# Editing a nanobody against an Asl1-like glycosyl hydrolase

The target is an Asl1-like glycosyl hydrolase catalytic domain-containing protein from Patellogastropoda.

Target sequence: MLRYVVLLLMTTSLHITLAKSSKKGVGICSSAFKCGDTWKFDGVAWWYDWRFDQGERKWAKCKGAARPGYIPMIFDGASANRATIPRDAKTVLGFNEPNWQNQANMTPRQAARVWRIVERKAGNRRLVSPAVGGCDVVPKRCFDWLGAFFRACRGCRVDFVAFHGYSCNANTIMSAIQQVHQRFNRKIWLTEFGCRHMPNEGATINFMKIILPKLERSPYVGGYAWFCHRQDANHGRTLPHTSLMYSNRPALNRVGRFYNNFAK

Starting nanobody, numbered sequentially along the chain: EVKLVESGGGLVQPGGSLRLSCAASGFTVSKYIIGWYRQTPGKQRDLVADIDFGGYTYYGDSVKGRFTISRDNTKNTVYLQMNSLKPEDTAVYYCARLEKKGPVFSLYWGQGTQVTVSS

Backbone model:
Amino acid sequence: MLRYVVLLLMTTSLHITLAKSSKKGVGICSSAFKCGDTWKFDGVAWWYDWRFDQGERKWAKCKGAARPGYIPMIFDGASANRATIPRDAKTVLGFNEPNWQNQANMTPRQAARVWRIVERKAGNRRLVSPAVGGCDVVPKRCFDWLGAFFRACRGCRVDFVAFHGYSCNANTIMSAIQQVHQRFNRKIWLTEFGCRHMPNEGATINFMKIILPKLERSPYVGGYAWFCHRQDANHGRTLPHTSLMYSNRPALNRVGRFYNNFAK
Amino acid sequence: EVKLVESGGGLVQPGGSLRLSCAASGFTVSKYIIGWYRQTPGKQRDLVADIDFGGYTYYGDSVKGRFTISRDNTKNTVYLQMNSLKPEDTAVYYCARLEKKGPVFSLYWGQGTQVTVSS
Repeated sequence: MLRYVVLLLMTTSLHITLAKSSKKGVGICSSAFKCGDTWKFDGVAWWYDWRFDQGERKWAKCKGAARPGYIPMIFDGASANRATIPRDAKTVLGFNEPNWQNQANMTPRQAARVWRIVERKAGNRRLVSPAVGGCDVVPKRCFDWLGAFFRACRGCRVDFVAFHGYSCNANTIMSAIQQVHQRFNRKIWLTEFGCRHMPNEGATINFMKIILPKLERSPYVGGYAWFCHRQDANHGRTLPHTSLMYSNRPALNRVGRFYNNFAK
Repeated sequence: EVKLVESGGGLVQPGGSLRLSCAASGFTVSKYIIGWYRQTPGKQRDLVADIDFGGYTYYGDSVKGRFTISRDNTKNTVYLQMNSLKPEDTAVYYCARLEKKGPVFSLYWGQGTQVTVSS
């Protein structure tokens, strides 16, 4: 009530808005990273870089701190052995796409064994499951891999389940979220999503207009992160019109301004 | 060694049909997203169609209803059936495997096959 009244009184173009998002995040792609990029996303609650150490900032010799809200990831088994989790982190992301050869590449049994290291490194921080690839279009991939993981990891602590979705149909992603939640009784972190087939920025914004309210209102969603903040021009062919920043400028593009401002 | 070998291109009249083949070796096609792209001189390679590891297909608007992508797992081959061909379909057609390494997407390309639609 008060939030609607305040927004109505401030502008005639404002009406009912969502509360400030606690779920909205962004993936920071190291291959296109420039110093200051994280601060351009003042409308997200969190960000991650598929690392645990913000290595891209060190390699770029960035001055000052990145924005708050960093969530470290233990990408794979080798990362688990090396990881030092930042003291101020409250959440740790598990292995990235362990079902794929050129990603974490772990069987459920291997992942379960290494998860003991993940638990020790994370302490009492919130733990997000390994993020299975391809689950939105083939939810059975999540059911099979995570099911086997949980059977091999009896007594393991996993607070949330993660997966990735690149379907251009919002309902496909939302249906997968509901099915995976029903199967594993945990809130879902959609730690990578986007659409591989956008013909222009307007189409991406239209997709966001459909999926972002659904993600924010869903009782099954604990977090989500758009893939990704910046892509160079060569990567634009694989995920056209999904970058949130201009490739060569320190600024949000149309898509990024919409994403950042949604539920800000 | 990963290889993608396209075949089936050629010269065809408007309204005609062609079937392109992408024979893969060094990997299993059903475990990856495989797409057909096309390029006209002076332009970028544009996505025509792709098929994901669940068998779901996508088509660009200009080819939807005329082209069909399919996969034969026993031959480790992806096909593009092109019907009702138009002069604007003239291009070099490339098969590509979607690569993902950490947060980086890229494409692994075949050599390409020429399709020419003209009277």

All structures and binding effects described here are computed predictions, not measurements.

## K100L

Problem: The starting nanobody is our template. Its CDR3 Lys100 forms salt bridges with target Glu97 and Glu192, and backbone hydrogen bonds with Asn102 and Gln103. Is the K100L variant predicted to bind more tightly?

Solution: No; predicted binding is weaker, and the template stays. No reliable pose emerges, but leucine probably leaves the target's glutamates without a positive partner.

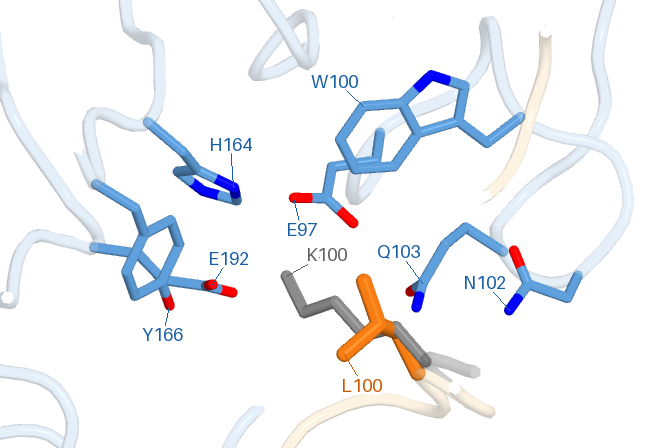
K100L near target Glu97 and Glu192, with the old side chain gray, the new one orange and target residues blue. Here and below, any dashes link polar atoms that lie close in one sampled model; the text goes by what most predictions agree on, which may be fewer bonds.

## I33Q/V104P

Problem: The binder's CDR1 Ile33 rests against target Arg196, and its CDR3 Val104 against target His235. Should we expect tighter or looser binding after I33Q/V104P?

Solution: Looser, by prediction, so neither swap is kept. The variant cannot be placed with confidence, and this pairing does not separate the swaps' effects.

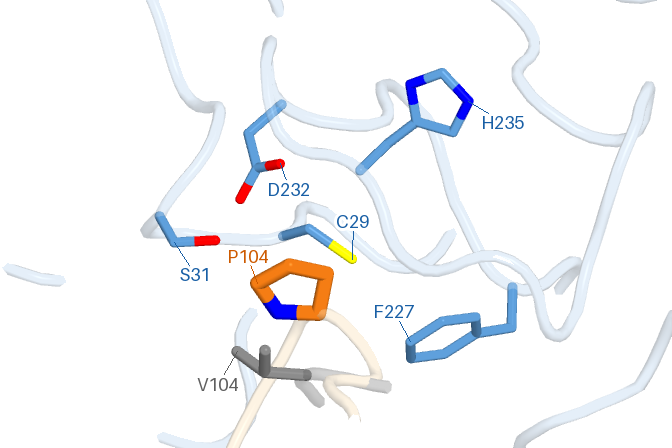
V104P with target Cys29, Phe227 and His235.

## K100H

Problem: Histidine replaces binder Lys100, the partner of target Glu97 and Glu192. How does K100H change predicted affinity?

Solution: It probably lowers it, and lysine stays. The pose is uncertain, but histidine is shorter and mostly uncharged, so it plausibly pairs poorly with the glutamates.

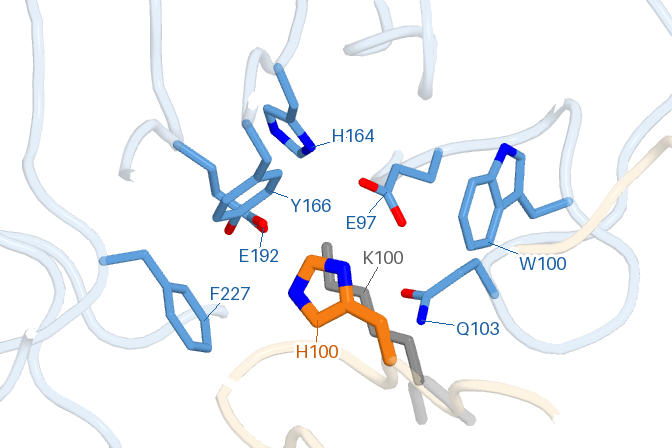
K100H with target Glu97, Tyr166 and Glu192.

## G102L

Problem: Gly102 in the binder's CDR3 makes a backbone hydrogen bond to target Gln103. What is the net effect of G102L on computed binding?

Solution: A net loss is computed, leaving the template unchanged. There is no dependable pose to inspect; leucine may crowd the site or restrict a bend that glycine allows.

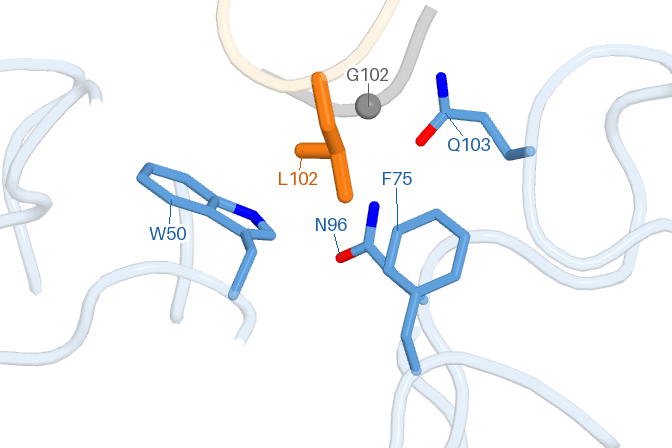
G102L with target Trp50, Phe75 and Gln103.

## V104P

Problem: This time only binder Val104, which lies against target His235, changes. Is the V104P variant expected to bind more tightly than the template?

Solution: No; proline alone weakens predicted binding, so valine stays. The new contacts are unresolved, but proline's ring may force an unsuitable shape on CDR3.

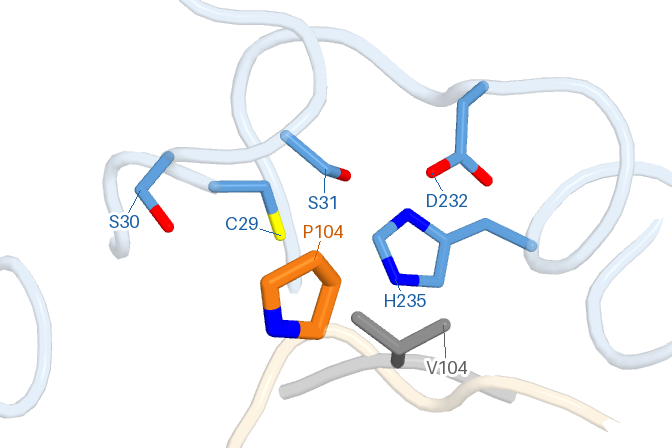
V104P with target Ser31, Asp232 and His235.

## G102M

Problem: Flexible methionine replaces binder Gly102, whose backbone bonds to target Gln103. Tighter or looser predicted binding after G102M?

Solution: Looser in the model, again without a trustworthy pose, and glycine stays. Both branched and unbranched replacements lose, suggesting a need for small size or backbone freedom.

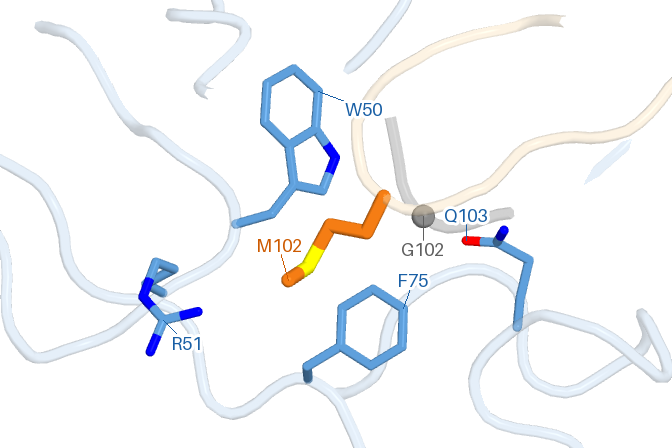
G102M with target Trp50, Phe75 and Gln103.

## F105Y

Problem: The binder's CDR3 Phe105 nestles among target Tyr166, Phe227, Thr238 and Leu239. How does F105Y change modelled affinity?

Solution: It probably raises it, and this variant becomes the template. Tyr105 trades Tyr166 for target Asn234 and His235, adding a backbone hydrogen bond to Asn234, while binder Lys100 gains contact with target Phe227. Tyrosine seems to preserve aromatic packing while suiting the pocket's polar edge.

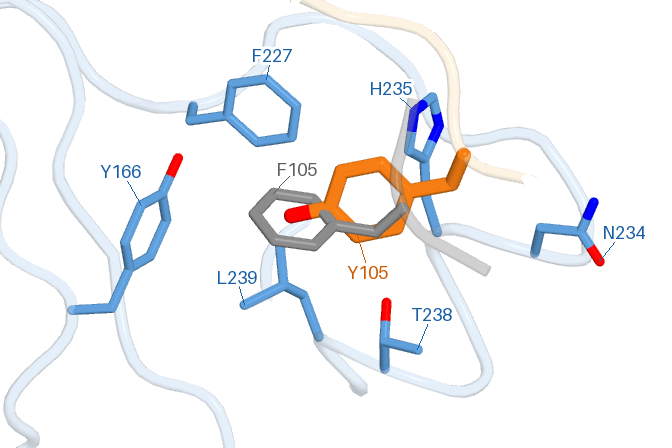
F105Y with target Phe227, Asn234 and His235.

## D52E

Problem: Asp52 in the binder's CDR2 forms a salt bridge with target Arg141. What is the predicted net effect on binding of D52E, which lengthens the side chain but keeps its charge?

Solution: A large net loss is predicted, so the swap is dropped. No convincing pose is available to explain it; the extra length may fit poorly in this template.

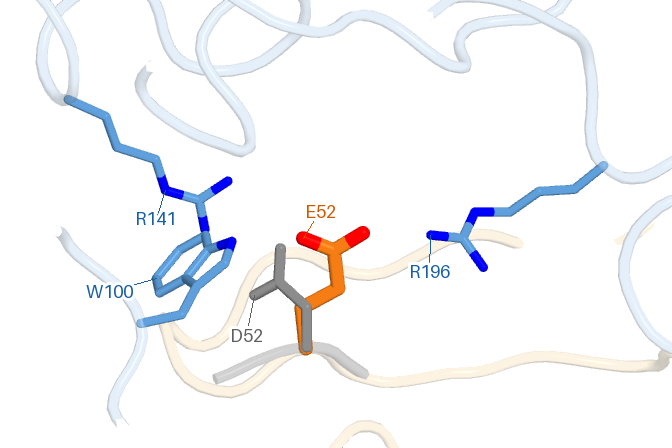
D52E laid onto the earlier design's pose, with target Trp100, Arg141 and Arg196.

## G54E/K100R

Problem: The binder's CDR2 Gly54 only grazes target Arg141. Its Lys100 pairs with target Glu97 and Glu192, bonds to Gln103 and touches Phe227. Is the G54E/K100R variant predicted to bind more tightly?

Solution: Yes, predicted binding is tighter, and both swaps enter the template. Glu54 lies against Arg141 and forms a salt bridge with it. Arg100 loses Phe227 but keeps the salt bridges and backbone bond; unlike leucine or histidine, it retains a full positive charge. Charge matching may explain the gain, though neither swap can be credited alone.

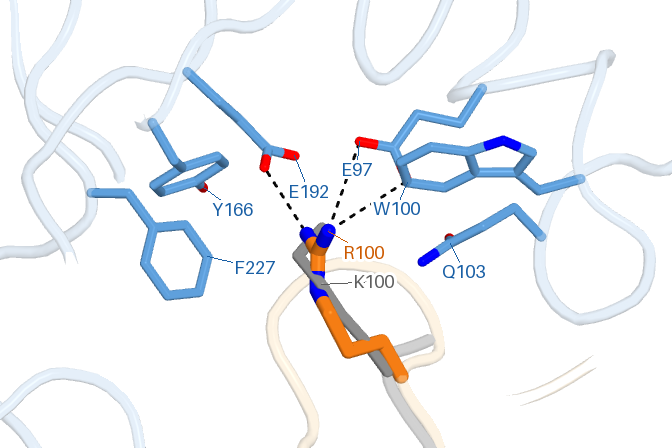
K100R with target Glu97, Gln103 and Glu192.

## K31D

Problem: Lys31 in the binder's CDR1 hydrogen-bonds to target Gln101. Tighter or looser computed binding after K31D?

Solution: Looser, as computed, so lysine stays. Asp31 forms a salt bridge with target Arg141, but binder Glu54 loses its own. The acids may compete for that arginine, and new contacts with target Val137, Arg196 and His197 apparently do not compensate.

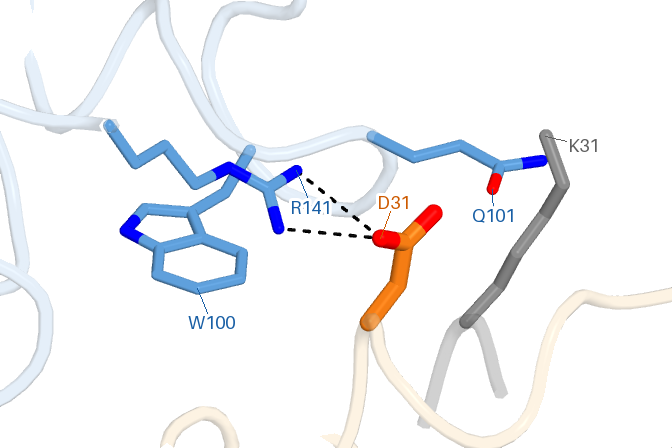
K31D with target Trp100, Gln101 and Arg141.

## E99R

Problem: The binder's CDR3 Glu99 leans on target Asn102. How does the charge reversal E99R change predicted affinity?

Solution: It probably raises it, and the template takes the swap. Arg99 still touches Asn102, and binder Lys31 gains a backbone hydrogen bond to that residue. A more positive loop may suit the acidic patch around target Glu97, although Arg99 shows no salt bridge.

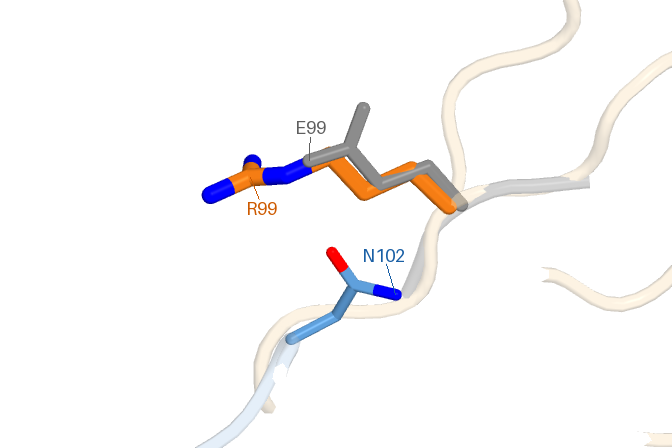
E99R with target Asn102.

## D52E with G54E/E99R/K100R in place

Problem: Binder Asp52 still pairs with target Arg141. What is the net effect on modelled binding when the current template receives D52E?

Solution: A net gain is modelled, and the swap is kept. Glu52 bridges target Arg141 and Arg196. Binder Tyr56 also gains contact with target Val137, and binder Gly60 a backbone hydrogen bond to target His197. Given the large predicted loss earlier, the intervening swaps may have adjusted the fit so that glutamate's reach becomes useful.

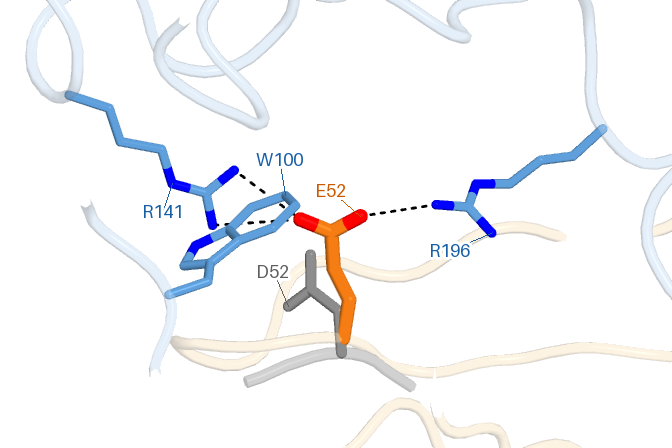
D52E with target Trp100, Arg141 and Arg196.

## L107Q

Problem: Leu107 in the binder's CDR3 sits against target Asn234, Arg237 and Thr238. Is the L107Q variant expected to bind more tightly than the template?

Solution: No; predicted binding is far weaker, and leucine stays. Gln107 hydrogen-bonds to Arg237 and Thr238, but leucine's packing is gone. The binder also loses Gly60's bond to target His197 and Arg99's contact with target Asn102. The new bonds probably cannot repay the lost nonpolar fit and the cost of shedding water.

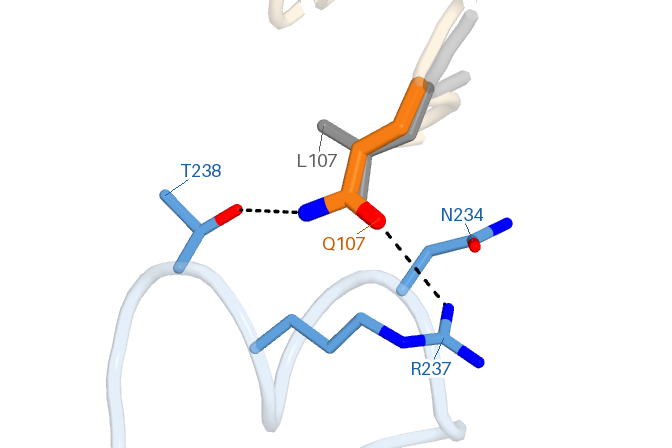
L107Q with target Asn234, Arg237 and Thr238.

## F53M

Problem: The binder's CDR2 Phe53 presses against target Trp100 and makes a backbone hydrogen bond to target Arg141. Tighter or looser predicted binding after F53M?

Solution: Tighter, by prediction, making this the template. Met53 keeps the Trp100 contact but loses the backbone bond, so the contacts do not explain the gain. A flexible chain may simply settle better against the ring.

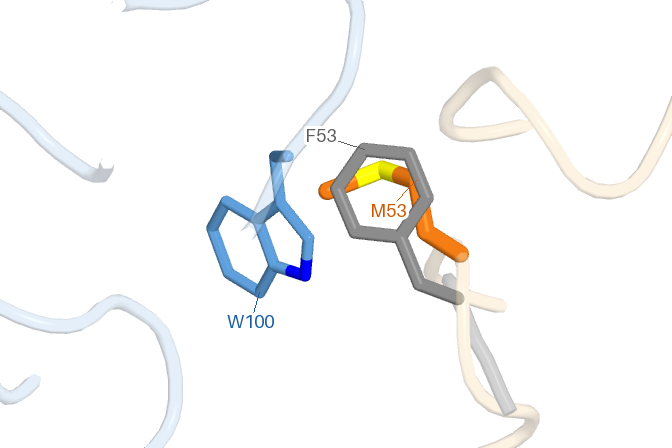
F53M with target Trp100.

## Y59S

Problem: Tyr59 in the binder's CDR2 just brushes target His197. How does Y59S change computed affinity?

Solution: It probably leaves it about unchanged, and the template keeps tyrosine. Ser59 makes similarly faint contact, suggesting that this side chain contributes little to the interface.

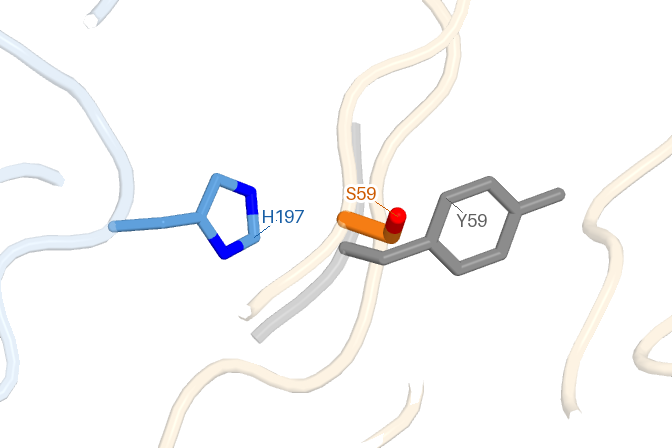
Y59S with target His197.

## The resulting design

The best design overall carries D52E/F53M/G54E/E99R/K100R/F105Y. It is predicted to bind far better than the starting nanobody, with a confidently modelled interface.

Final sequence: EVKLVESGGGLVQPGGSLRLSCAASGFTVSKYIIGWYRQTPGKQRDLVADIEMEGYTYYGDSVKGRFTISRDNTKNTVYLQMNSLKPEDTAVYYCARLRRKGPVYSLYWGQGTQVTVSS

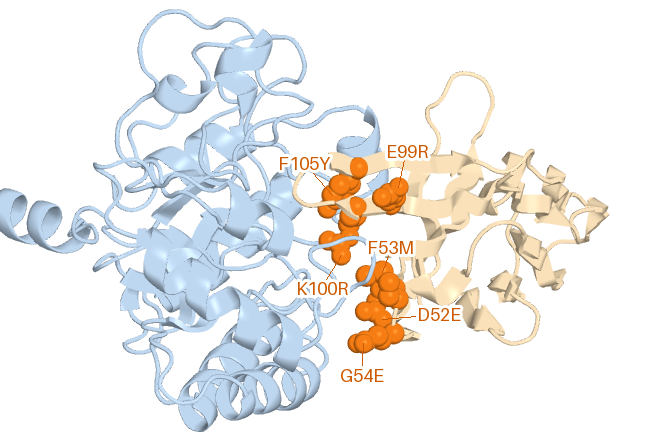
The whole final complex, with the target pale blue, the binder pale orange and side chains that differ from the start as orange spheres.

## What this target wants from a binder

In the binder's CDR3, the predictions favor a long, positive side chain at 100 facing target Glu97, with arginine beside it at 99. They also favor tyrosine at 105, among target Phe227, Asn234 and His235, and nonpolar leucine at 107, against target Arg237 and Thr238.

In CDR2, they favor acids facing target Arg141 and methionine at 53 against target Trp100. Context matters: binder Glu54 is tested only together with Arg100, and Glu52 helps only in the template carrying G54E/E99R/K100R.

The predictions argue against removing the binder's positive charge at 100, adding bulk at Gly102, putting proline at 104, trading Leu107's packing for polar bonds, or placing a potentially competing acid at 31.